# Designing a minibinder against a DUF1508 domain protein

A surface that mixes tyrosine rings with charged and amide side chains poses an awkward chemical problem. Covering nonpolar atoms is favorable, but it can also strip water from their polar neighbors, which then need new partners. Our site, on a DUF1508 domain-containing protein from Eubacterium, is a surface of this kind.

Target sequence: MGYYFVIQKENRKFFFKLIPGNNGSQEIGASIGYDNYCDCKKALEYFKEYVASRKINQNNLCNTKIENIDGKYIFKYFDQEENLLFQRRKLYGKKIYCKDAIDRIYENINAEIRT

The starting design, a helical minibinder of 78 residues: HMSPLLQIMLAAWRKEKKPYEGKPSSPRVFAMPFNFRLRKAADAMRANGLISDEEYKEIRADIKALGKIIKAEIKAAQ

Every structure and every effect on binding here comes from computation, not experiment. Each variant is made from the best design so far, called the parent, and compared with it. Target residues are labeled as such, and all others belong to the binder.

Variant 1. S26->K + F36->V is predicted to harm binding. In the parent, both positions lie on helix 2, where the S26 backbone hydrogen-bonds to target D39 and F36 rests against target Y46, E49, Y50 and S53. The variant cannot be placed reliably on the target. Valine is probably too small to replace the ring, though the lysine may share the blame.

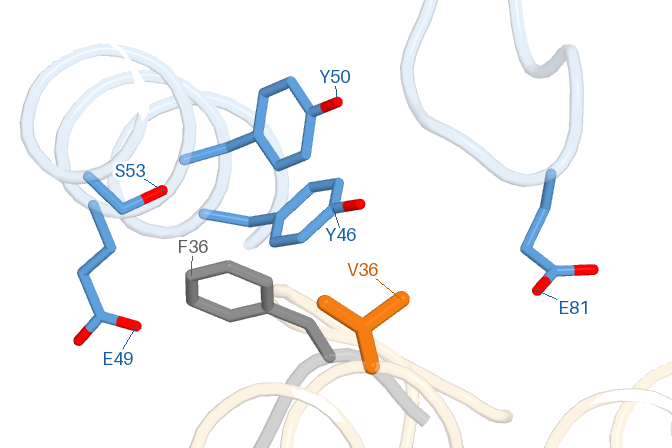
F36->V, overlaid on the parent's pose near target Y46, E49, Y50, S53 and E81, with the old side chain gray, the new one orange and target residues blue. Each close-up shows one of several predicted models, with close polar atoms joined by dashes; only those that persist from model to model count as bonds in the text.

Variant 2. The predicted affinity with S26->H trails that of the parent, and the binding geometry becomes uncertain. Histidine has the same backbone with which to bond to target D39, so the trouble may be fitting a bulky ring where the two chains come close.

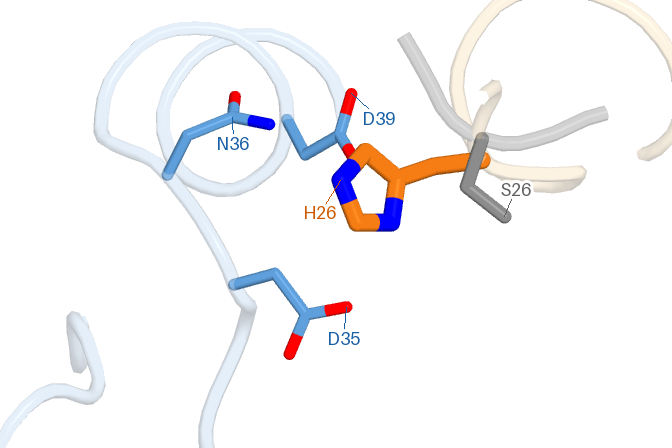
S26->H, overlaid on the parent's pose beside target D35, N36 and D39.

Variant 3. With R39->Y in place, modelled binding rises. On helix 2, the arginine touches and hydrogen-bonds to target Q80 and forms a salt bridge with target E81. Tyrosine lies against both loop residues and hydrogen-bonds to target E81. A stiff ring with a polar tip seems to suit this loop well enough to repay the lost charge pair. This variant becomes the parent.

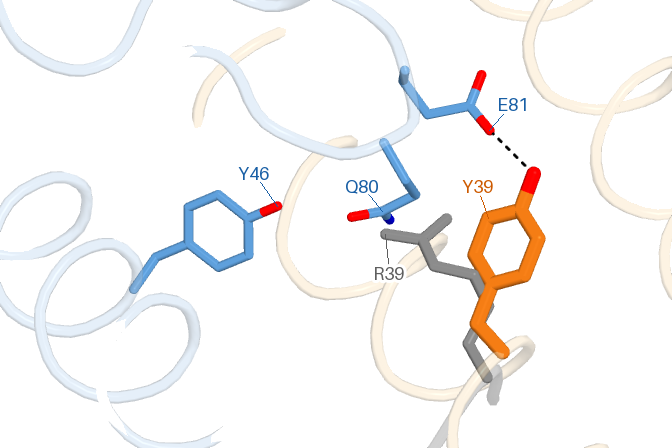
R39->Y with target Y46, Q80 and E81.

Variant 4. For binding to the target, R28->Y is computed to be very harmful. R28, on helix 2, hydrogen-bonds to target N83, and the variant yields no trustworthy complex. The swap that helps at position 39 does not transfer, perhaps because this contact needs arginine's reach and flexibility.

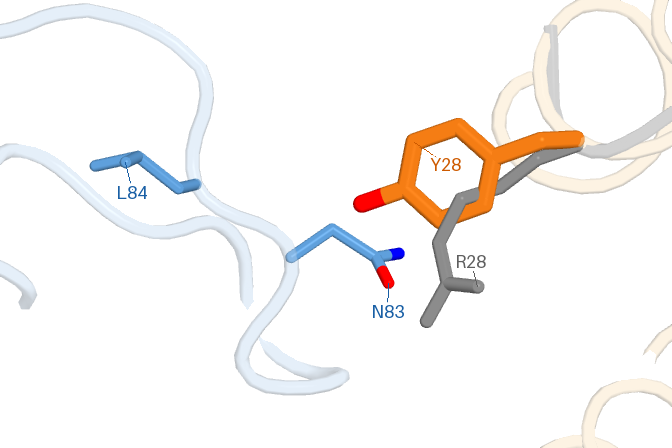
R28->Y beside target N83 and L84.

Variant 5. The affinity expected from V29->S + K64->L falls far short of the parent's. V29 on helix 2 nestles among target Y34, D39 and K42, whereas K64 on helix 3 only grazes target E81. The new contacts are uncertain. Losing valine's nonpolar packing is the likelier cause, but the changes are not tested separately.

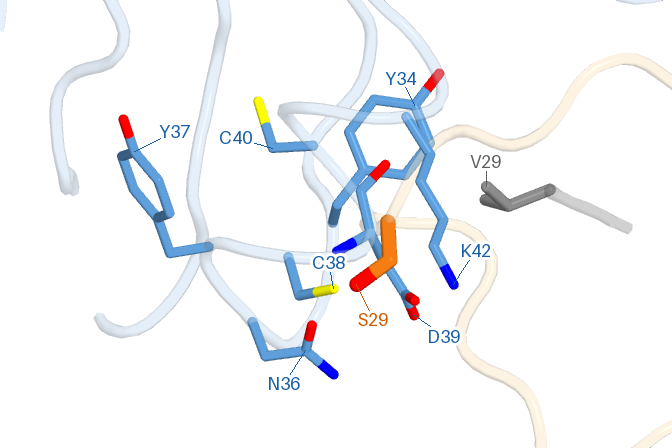
V29->S, overlaid on the parent's pose among target residues including Y34, D39 and K42.

Variant 6. With M32->I, predicted binding drops sharply. M32 extends from helix 2 to target Y46, N83 and L85, and no dependable arrangement emerges without it. Both side chains are hydrophobic, so shape probably matters: methionine is long and pliable, while isoleucine branches next to the backbone.

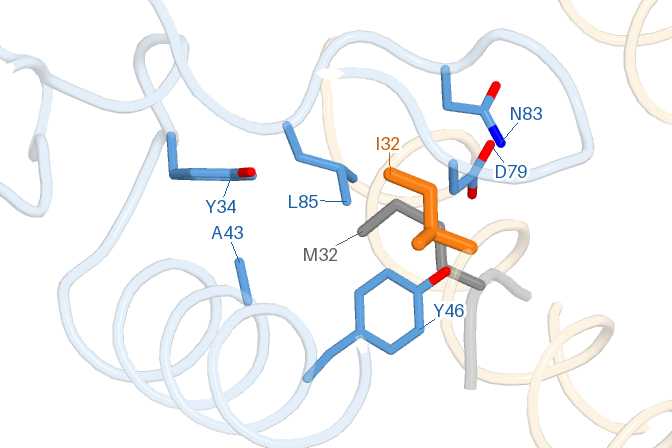
M32->I amid target Y34, A43, Y46, D79, N83 and L85.

Variant 7. R28->T + F36->S is very damaging to modelled binding. It removes both the arginine that bonds to target N83 and the ring that covers target Y46, E49, Y50 and S53. Where the variant would sit is unclear, but such short polar side chains seem unlikely to reach the same partners.

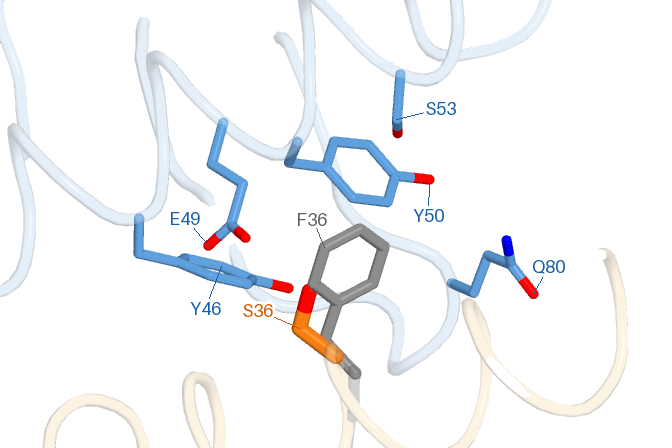
F36->S facing target Y46, E49, Y50, S53 and Q80.

Variant 8. The computed affinity of S25->G + R28->Y is below the parent's. S25, early in helix 2, only brushes target N36 and D39, while replacing R28 again removes a hydrogen-bond partner for target N83. With no reliable pose, glycine's role is hard to read, and variant 4 shows that the tyrosine alone could account for a loss.

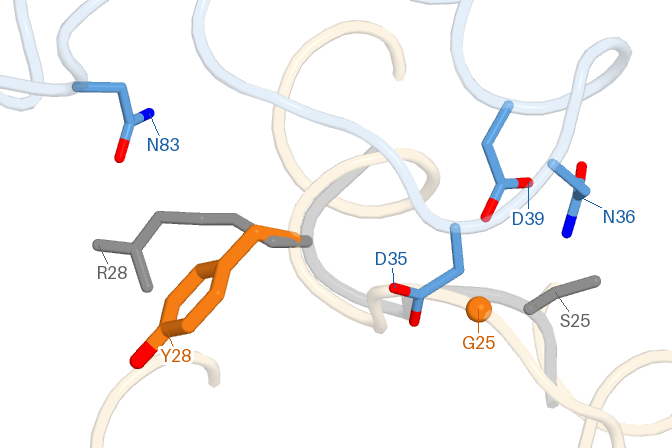
S25->G + R28->Y with target D35, N36, D39 and N83.

Variant 9. With Y20->F + K40->Y in place, predicted binding falls steeply. Y20 sits in a loop and scarcely meets target K42, while K40 on helix 2 forms a salt bridge with target E49. The lost bridge, the added bulk or the missing hydroxyl at position 20 could each matter, and the modelled complex is too uncertain to distinguish them.

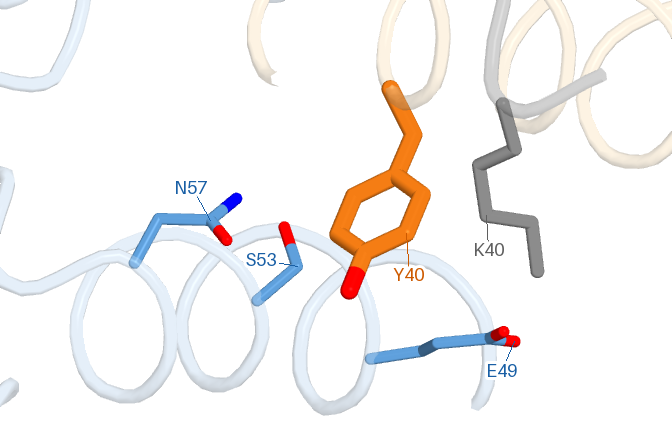
K40->Y near target E49, S53 and N57.

Variant 10. P27->L + K40->E is predicted to be highly beneficial. Position 27, on helix 2, has no stable target contact before or after. E40 gives up the bridge to target E49 and just skims target R54, so that bridge appears dispensable. Elsewhere, S25 gains a hydrogen bond to target D35, V29 reaches target A43, and S26 bonds to target D39 through its side chain instead of its backbone. Replacing proline may let the helix settle more snugly, although neither change is isolated. Both carry forward.

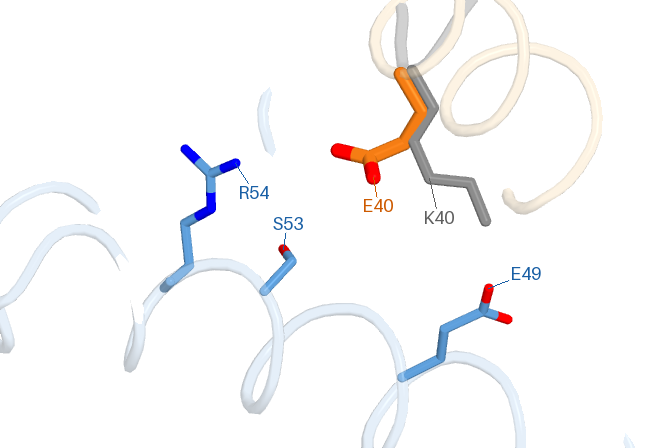
K40->E near target E49, S53 and R54.

Variant 11. The affinity computed for A47->E roughly equals the parent's. Neither side chain at this helix 2 position makes lasting contact with the target, so the new charge probably stays in water. The change is not kept.

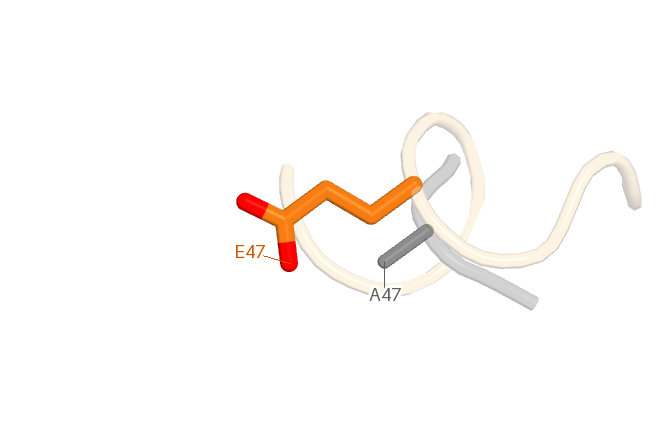
A47->E, with no target residue close enough to draw.

Variant 12. With N35->T + F36->I, modelled binding falls a long way. On helix 2, T35 keeps asparagine's contact with target E81 and adds a hydrogen bond, while Y39 loses its own bond to that residue. I36 touches target Y50 and Q80 but lets go of target Y46, E49 and S53. The S25 bond to target D35 and the V29 contact with target A43 also disappear. The missing ring is the leading suspect, as a compact branched side chain cannot span the same surface.

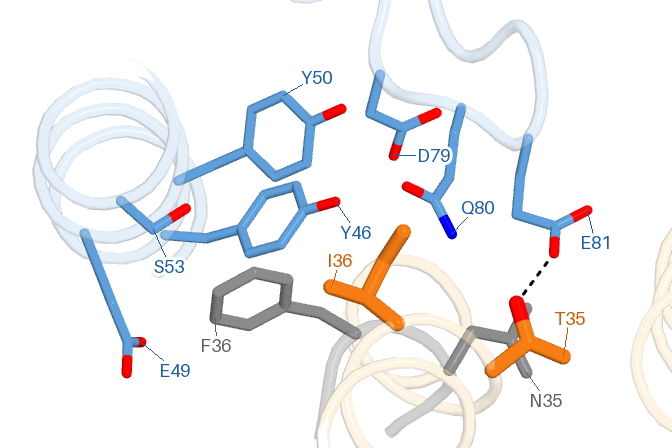
N35->T + F36->I with target residues including Y46, Y50, Q80 and E81.

Variant 13. For binding to the target, N35->L + E40->Q is predicted to help. L35 leans on target E81 as asparagine does, and Q40 loses the faint contact with target R54, so the contacts offer little explanation. Leucine may stabilize the helix, and glutamine removes a negative charge near an acidic surface. This variant becomes the parent.

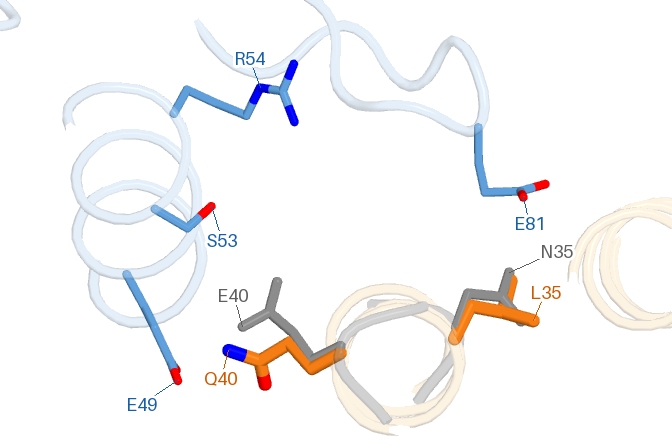
N35->L + E40->Q with target E49, S53, R54 and E81.

Variant 14. The expected affinity with V29->T lags behind the parent's. Threonine keeps valine's contacts with target D39, K42 and A43 but loses target Y34, and the S25 hydrogen bond moves from target D35 to target D39. The change essentially trades a methyl group for a hydroxyl, which suggests that this spot prefers a fully nonpolar side chain.

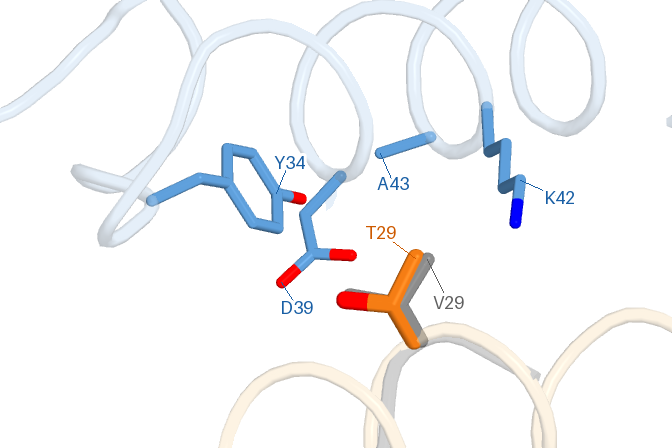
V29->T among target Y34, D39, K42 and A43.

Variant 15. With K15->E in place, computed binding stays about level. Position 15 is on helix 1 and engages the target in neither form, which probably explains why reversing its charge matters so little. The parent stays as it is.

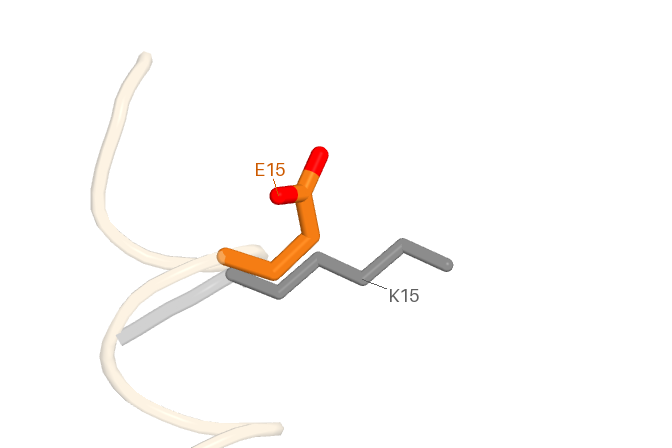
K15->E, with no target residue near enough to show.

Variant 16. P33->E + R37->K is detrimental to predicted binding. On helix 2, P33 touches target Y46 and R37 forms a salt bridge with target E49. E33 meets target K42 instead, and K37 finds no steady partner despite keeping the positive charge. M32 also loses target A43, F36 loses target S53, and S25 rearranges its hydrogen bonds. Lysine's shorter reach or the extra acid near target E49 may be responsible.

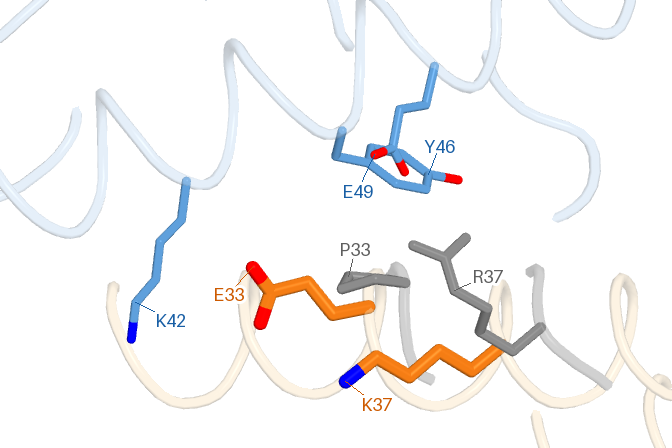
P33->E + R37->K opposite target K42, Y46 and E49.

Variant 17. The modelled affinity of S26->N + F36->W is far below the parent's. N26 loses serine's hydrogen bond to target D39 and makes only glancing contact with target N36 and D39. W36 touches the same residues as phenylalanine. That points toward position 26, although the larger ring could also fit less comfortably.

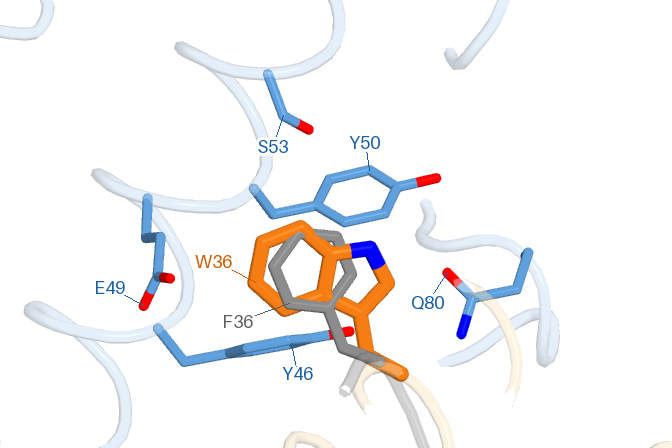
F36->W against target Y46, E49, Y50, S53 and Q80.

Variant 18. With P33->W + D62->Q, predicted binding holds roughly steady. W33 keeps proline's contact with target Y46, adds target E45 and E49, and hydrogen-bonds to the backbone of target K42. Meanwhile, M32 loses target A43, F36 loses target S53, and the bonds of S25 shift, so gains and losses may cancel. Position 62, on helix 3, has no stable target contact either way. Neither change is kept.

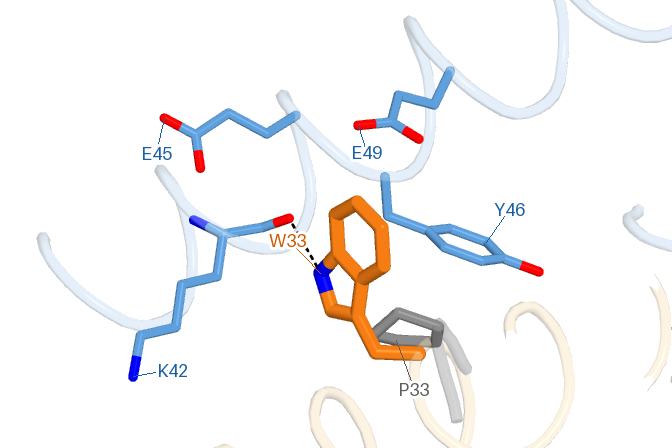
P33->W beside target K42, E45, Y46 and E49.

The best design overall is variant 13, which differs from the start by P27->L + N35->L + R39->Y + K40->Q. It is predicted to bind far better than the starting design, and its interface is modelled with confidence.

Final sequence: HMSPLLQIMLAAWRKEKKPYEGKPSSLRVFAMPFLFRLYQAADAMRANGLISDEEYKEIRADIKALGKIIKAEIKAAQ

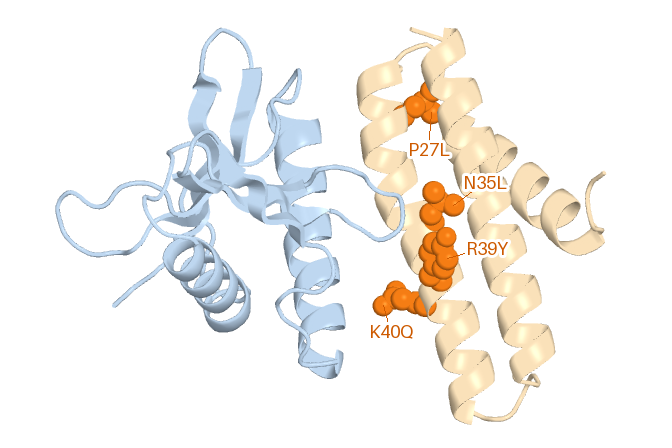
The final complex, with the target pale blue, the binder pale orange and side chains that differ from the start as orange spheres.

The predictions favor a binder that presents a well-fitted nonpolar stripe along helix 2. That means a small hydrophobic V29 against target Y34 and A43, a flexible M32 reaching target Y46 and L85, and an aromatic F36 across target Y46 and Y50. Single changes support the first two choices. Every replacement of F36 accompanies a predicted loss, but always alongside another change.

Around that stripe, the predictions favor polar partners of suitable length. Small serines at 25 and 26 bond to target D35 and D39, and a long arginine at 37 pairs with target E49. Target E81 is met by Y39, L35 and, from helix 3, K71. Arginine is also preferred at 28, although its bond to target N83 is not among the final contacts. Leucines at 27 and 35 and glutamine at 40 belong to the favored combination, with their separate contributions unknown.

The changes to avoid, on these predictions, are extra bulk at 26, tyrosine at 28, a hydroxyl at 29, branching near the backbone at 32 and a smaller side chain at 36. Charge changes away from the interface, as at 15 and 47, are expected to do little.